Engineer: The target is a DUF2577 domain-containing protein from Bacillaceae: MMVQMIKKIALEAVQAESPLRFLEAIVVSAPPDFQIKLRDNNKLIIPEDLISIAERLTELGKELKIGDRVMVAAIQGGQSFFIIDRIAE

The starting nanobody, numbered sequentially along its chain, is: EVQLVESGGGVVQPGRSLRLSCAASGFTFSNYLMHWVRQAPGKGLEWIGYISVRGKARYNPSLKSLVTISRDDSTNTLYLQMNSLRAEDTAIYYCAKNKYGPFISYDFDDFDYWGKGTLVTVSS

Computed backbone of the complex, before any changes:
């Protein structure tokens, strides 16, 4: 009990800053309202109004399409998501 | 205890409008994407639409011209505005909370709490 309490306090201190996480996702809805599905949960869809996208992915010929695998930064404790780029096949 | 209570149903003439309300309690309403679903007599559940935590709504394409979903986080209330009602819009209307907070699931098994429903009858 004492050891678990100490570990919990240490974890809470580190996590007070809402650590950044990088996650793999798949694009499931086309522009302009991109939606993504995290690879680890087949049912969970992230709505477009929580997503930002790197500007280079909006350029002609570089647009994301349904089925693209992407690297995503989850920020603000999973309340905002930034699509960094597509993952090479 | 999570509770969802729909209201505003009743008998209405074809062509009229009706606004349904869903009062939410027992959870942080503003952190959840919310759904409306209906069930016509003798039919299965039909998804109407959702509204995101930031207020963006998406609708079943077959109902898109008939409905508007809104939310008021200051009163913990979800709304469904229905216009130009037809006899086929007669149904029990439910609001539902999914278990994934701000995220979307279209699987009704992921809707962990449902209201008791409010009946809308469209008849002349």
């Amino acid at each position: 009990m004492m050891v678990q309490m100490i570990k919990k306090i240490a974890l809470e201190a580190v996590q007070a800053e809402s650590p950044l996480r990088f996650l793999e996702a798949i694009v499931v809805s086309a522009p302009p309202d991109f939606q993504i599905k995290l690879r680890d949960n087949n049912k969970l869809i992230i709505p477009e109004d929580l997503i930002s996208i790197a500007e280079r992915l909006t350029e002609l010929g570089k647009e994301l399409k349904i089925g693209d695998r992407v690297m995503v930064a989850a920020i603000q404790g999973g309340q905002s998501f930034f699509i960094i780029d597509r993952i090479a096949e | 205890e999570v509770q969802l209570v729909e209201s505003g149903g009743g008998v209405v003439q074809p062509g009229r409008s009706l606004r349904l309300s869903c009062a939410a309690s027992g959870f942080t309403f503003s952190n959840y994407l919310m759904h409306w679903v209906r069930q016509a007599p003798g039919k299965g559940l039909e998804w109407i639409g959702y509204i995101s935590v930031r207020g963006k709504a998406r609708y079943n394409p077959s109902l898109k011209s008939l409905v508007t979903i809104s939310r008021d986080d200051s009163t913990n209330t979800l709304y469904l505005q229905m216009n130009s009602l037809r006899a086929e819009d007669t149904a029990i209307y439910y609001c539902a909370k999914n278990k994934y907070g701000p995220f979307i699931s279209y699987d009704f098994d992921d809707f962990d709490y449902w209201g008791k429903g409010t009946l809308v009858t469209v008849s002349s």

All structures, and all verdicts on binding, are computed rather than measured.

Does I104Q in the binder sacrifice binding strength?

Analyst: Yes, predicted strength falls. In CDR3, I104 lies against target I45 and P47, and its backbone hydrogen-bonds to that of I45. The variant cannot be placed reliably, but a polar amide plausibly suits this nonpolar patch less well.

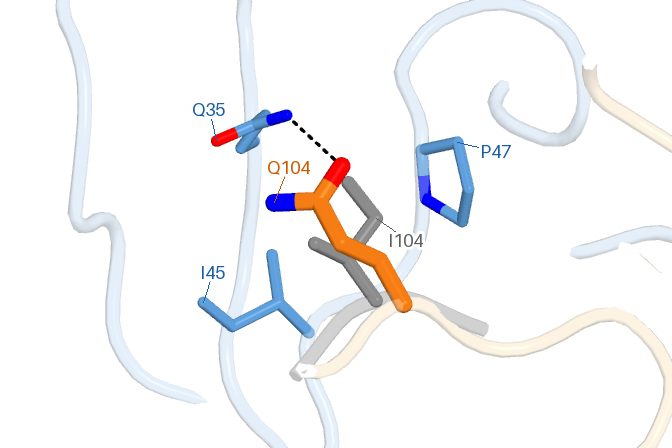
I104Q beside target I45 and P47, with the old side chain gray, the new one orange and target residues blue. In every panel, a dashed line is a polar contact in that particular model; some don't hold up in repeat predictions, and the text doesn't count them.

Engineer: Were the binder to carry S52N+K56R+P102F, how would it fare against the incumbent, our best design so far?

Analyst: Likely far worse. Binder S52 hydrogen-bonds to target D49, K56 forms salt bridges with target D33 and E48, and P102 rests on target L50. No dependable pose emerges afterward. Each replacement adds bulk, so crowding is possible, but none can be blamed individually.

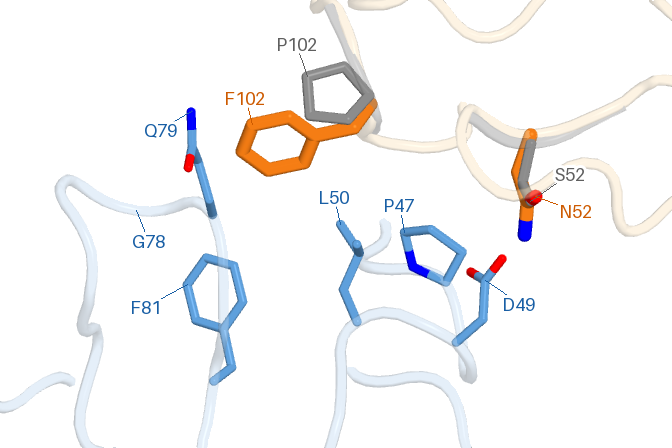
P102F and S52N, overlaid on the earlier pose, near target P47, D49 and L50.

Engineer: Is K56S+P102E+F103V a stronger binder than the incumbent?

Analyst: No, it is predicted to be much weaker, and its placement is uncertain. It removes binder K56's positive charge, puts an acid where P102 meets target L50, and shrinks F103, which covers target I46 and F81. Any of these could hurt.

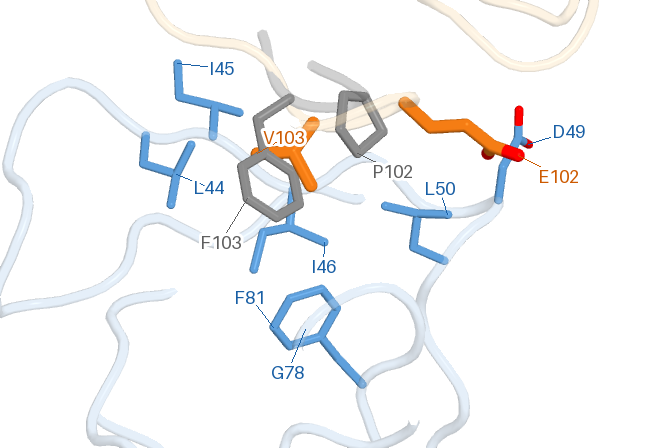
F103V and P102E with target I46, L50 and F81.

Engineer: Does I104E cost binding strength?

Analyst: Yes, modelled binding weakens, with no trustworthy pose. Glutamate, like glutamine, offers a polar tip where isoleucine meets target I45 and P47. Both can still make backbone hydrogen bonds, which suggests that the nonpolar side chain itself matters.

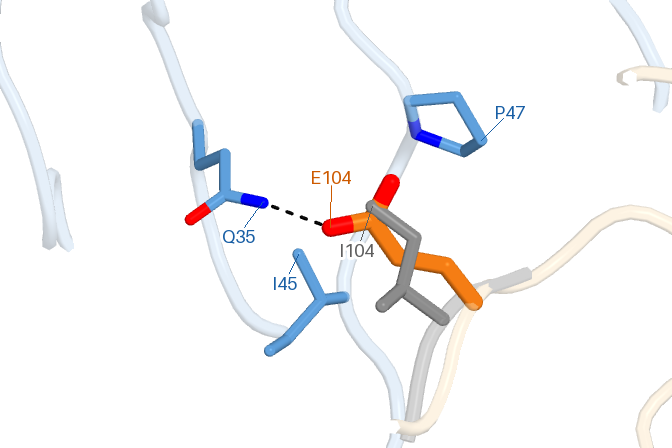
I104E with target Q35, I45 and P47.

Engineer: How would Y50N+V53A+Y100W fare relative to the incumbent?

Analyst: Likely better, and it becomes the incumbent. Binder position 50 gives up its hydrogen bond to target Q35, position 53 grazes target Q79 instead of L50, and W100 sits on target L44 as the tyrosine does.

Elsewhere, binder N31 gains contact with target Q79, and F103 with target L38. Binder R54 stops packing against target D49, K56 loses its bridge to target D33, and P102 leaves target L50. The broader tryptophan ring may cover L44 better, but the gain belongs to the replacements jointly.

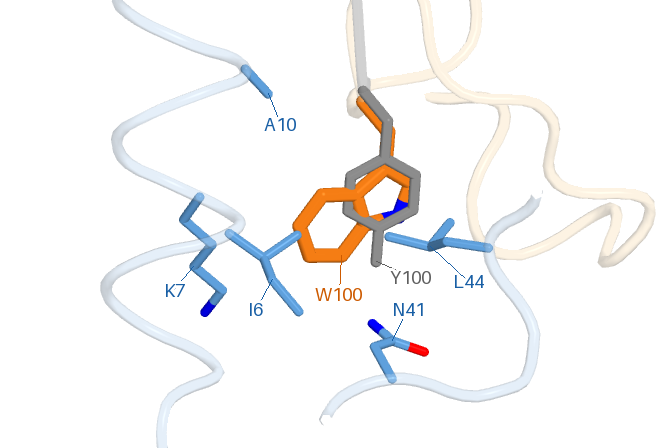
Y100W, with the old binder overlaid on the new pose, near target N41 and L44.

Engineer: Is N31R+K99H+S105A stronger than this new incumbent?

Analyst: No, it is computed to be weaker. Binder position 31 still meets target Q79, position 99 still has no lasting contact, and position 105 still brushes target K43 and L44. The contacts do not explain the decline.

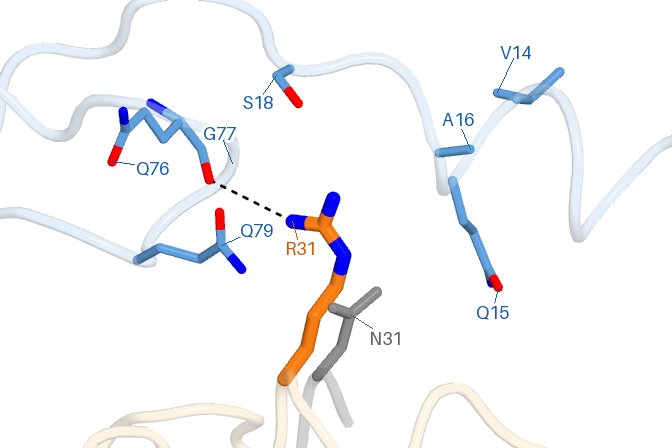
N31R with target Q76, G77 and Q79.

Engineer: Does W100Y+F103Y+S105G sacrifice strength?

Analyst: Yes, the predicted loss is large, and no pose is convincing. The binder's ring on target L44 shrinks, while F103 acquires a hydroxyl that may be unwelcome among nonpolar target L38, I46 and F81. Glycine could also loosen the loop. These effects cannot be separated here.

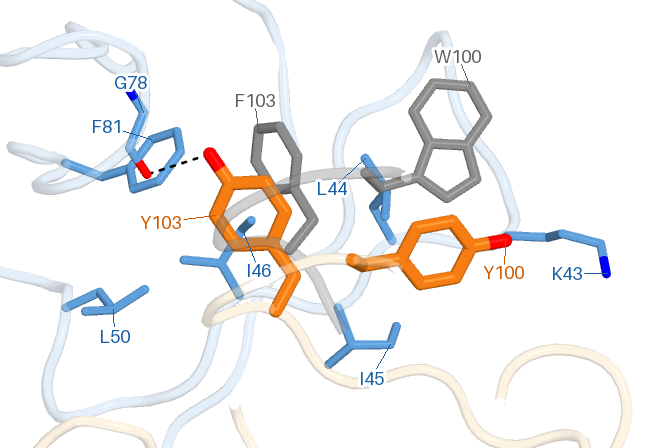
F103Y and W100Y with target L44, I46 and F81.

Engineer: Were the binder to carry A53V+K56R+W100Y, how would it compare?

Analyst: Likely far worse. Binder R56 keeps the bridge to target E48, adds one to D33 and hydrogen-bonds to the P32 backbone. Binder V53 grazes target L50, Y100 stays on target L44, R54 gains contacts with target D49 and S80, and P102 returns to target L50.

However, binder N31 leaves target Q79 and F103 leaves target L38. Reversing part of the earlier change may restore a less favorable fit, which the extra polar contacts do not rescue.

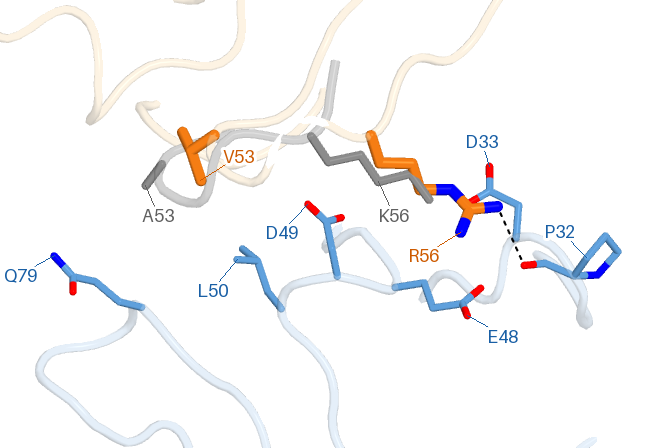
K56R and A53V with target P32, D33, E48 and L50.

Engineer: Is S52K a stronger binder than the incumbent?

Analyst: No, it is expected to be much weaker. The small serine hydrogen-bonds to target D49, whereas the lysine variant has no reliable placement. A positive charge looks attractive beside an acid, but there may be too little room for a long side chain.

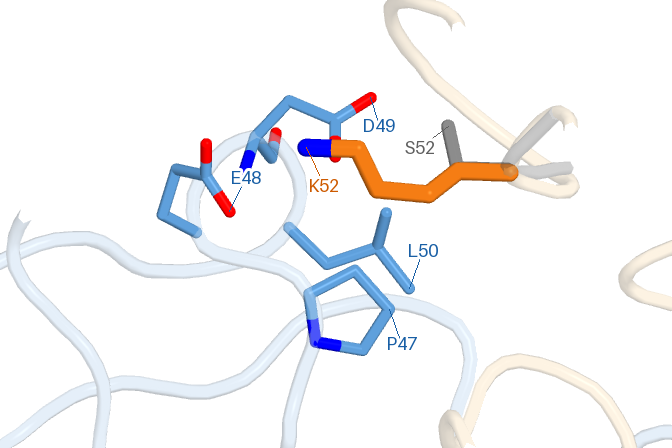
S52K, overlaid on the earlier pose, near target P47, E48 and D49.

Engineer: Does R58G give up binding strength?

Analyst: Yes, a great deal in the prediction. Binder R58 forms salt bridges with target E48 and D49, and with glycine the pose is unresolved. Glycine removes both charge and bulk and frees the backbone, so the cause is ambiguous.

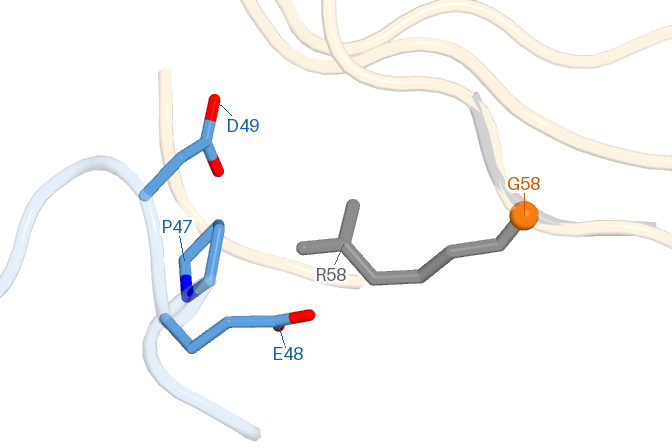
R58G, overlaid on the earlier pose, near target E48 and D49.

Engineer: How would R58I fare?

Analyst: Likely on par with the incumbent, which keeps R58. Isoleucine loses the bridges to target E48 and D49 and makes no persistent contact, so those bridges appear dispensable. Glycine's penalty may instead reflect lost bulk or excess flexibility in CDR2.

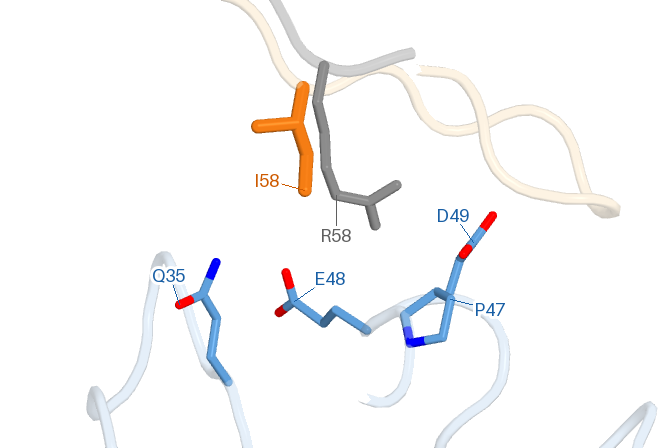
R58I with target P47, E48 and D49.

Engineer: Is D110L stronger than the incumbent?

Analyst: No, its modelled binding is far weaker. Binder D110 forms a salt bridge with target K43. Leucine rests against that lysine but cannot balance its charge, which probably outweighs a new hydrogen bond between binder N31 and target Q79.

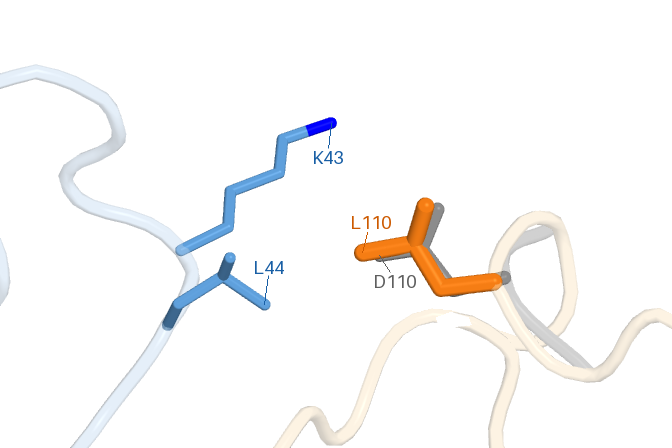
D110L with target K43 and L44.

Engineer: Does N31D sacrifice strength?

Analyst: Yes, predicted strength drops sharply. Binder position 31 loses its contact with target Q79, F103 leaves target L38, and both P102 and F103 settle against target L50. Aspartate is close to asparagine in size, so its charge or altered hydrogen bonding may be responsible.

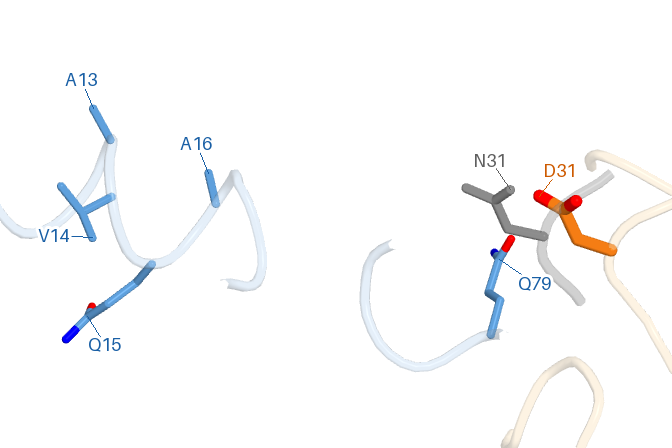
N31D with target V14, Q15 and Q79.

Engineer: Were the binder to carry W100I, how would it do?

Analyst: Likely far worse. Tryptophan lies against target L44, while isoleucine only skims it, and new contact between binder P102 and target F81 does not compensate. Being nonpolar seems insufficient here without the reach of a broad ring.

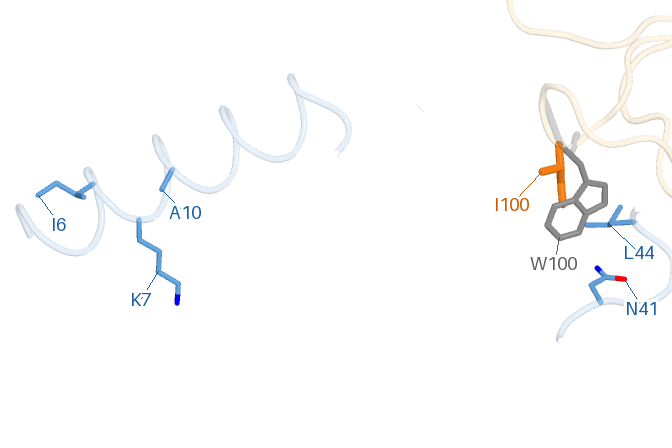
W100I with target A10, N41 and L44.

Engineer: Is Y32W a stronger binder than the incumbent?

Analyst: Yes, it is predicted to be stronger and becomes the incumbent. Neither ring at this CDR1 position makes sustained contact with the target. Yet binder P102 now reaches target G78, and F103 reaches target L23. The effect may be indirect, with tryptophan helping to position CDR3.

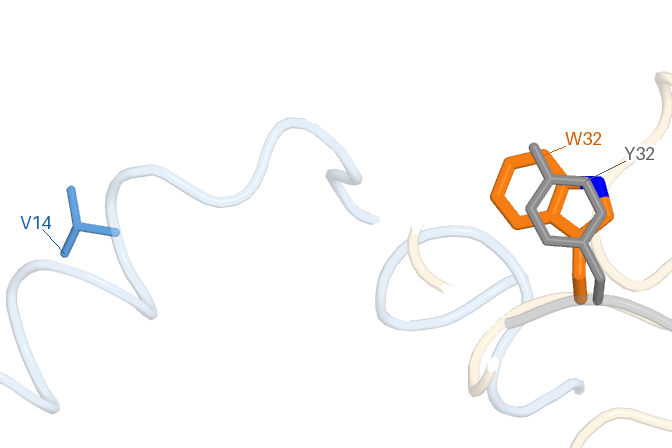
Y32W with target V14.

Engineer: With W32 in place, does N31D cost strength?

Analyst: Yes, computed binding is weaker. This time binder D31 stays against target Q79, but P102 loses target G78. Losing Q79 therefore cannot explain both N31D results. In each, CDR3 packing changes, suggesting that aspartate disturbs the wider fit.

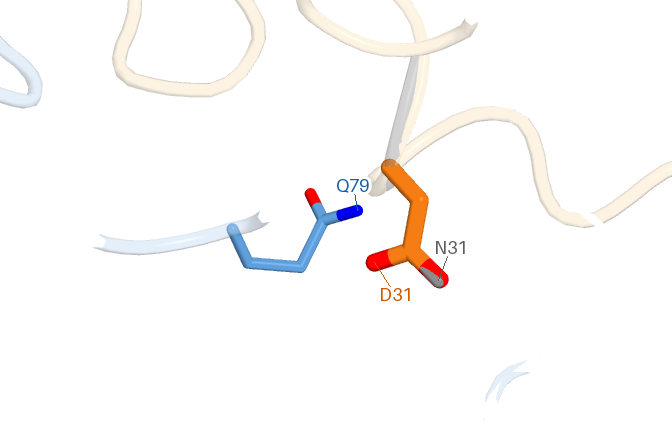
N31D, with the old binder overlaid on the new pose, beside target Q79.

Engineer: Which design is best overall?

Analyst: The one carrying Y32W+Y50N+V53A+Y100W. It is predicted to bind far better than the start, with moderate confidence in the modelled interface. Its sequence is: EVQLVESGGGVVQPGRSLRLSCAASGFTFSNWLMHWVRQAPGKGLEWIGNISARGKARYNPSLKSLVTISRDDSTNTLYLQMNSLRAEDTAIYYCAKNKWGPFISYDFDDFDYWGKGTLVTVSS

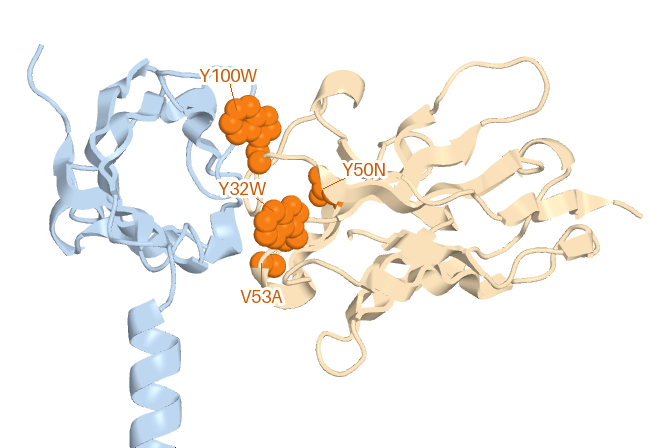
The whole final complex, with the target pale blue, the binder pale orange and side chains that differ from the start as orange spheres.

Engineer: What does this target want from a binder?

Analyst: The predictions favor a nonpolar CDR3 surface. Binder F103 meets target L23, L38, L44, I46 and F81, although it is never replaced alone. A broad aromatic at binder position 100 covers target L44. Binder I104 pairs its backbone with target I45 and lays its side chain on I45 and P47. Binder Y106 also meets target I45, and P102 meets target G78. Tryptophan at binder position 32 appears to help indirectly.

Around that surface, they favor matched polar groups. These include a small S52 facing target D49, a neutral N31 by target Q79, and K56 paired with target E48. Binder R54 lies on target L50 and hydrogen-bonds to S80 and the Q79 backbone. Binder D107 pairs with target K43, and D110 is worth keeping acidic, although its own bridge is not evident in the final model. Binder position 58 tolerates isoleucine, so it seems to need a substantial side chain more than a charge.

In the binder, the predictions disfavor glutamine or glutamate at 104, isoleucine at 100, lysine at 52, glycine at 58, leucine at 110 and aspartate at 31.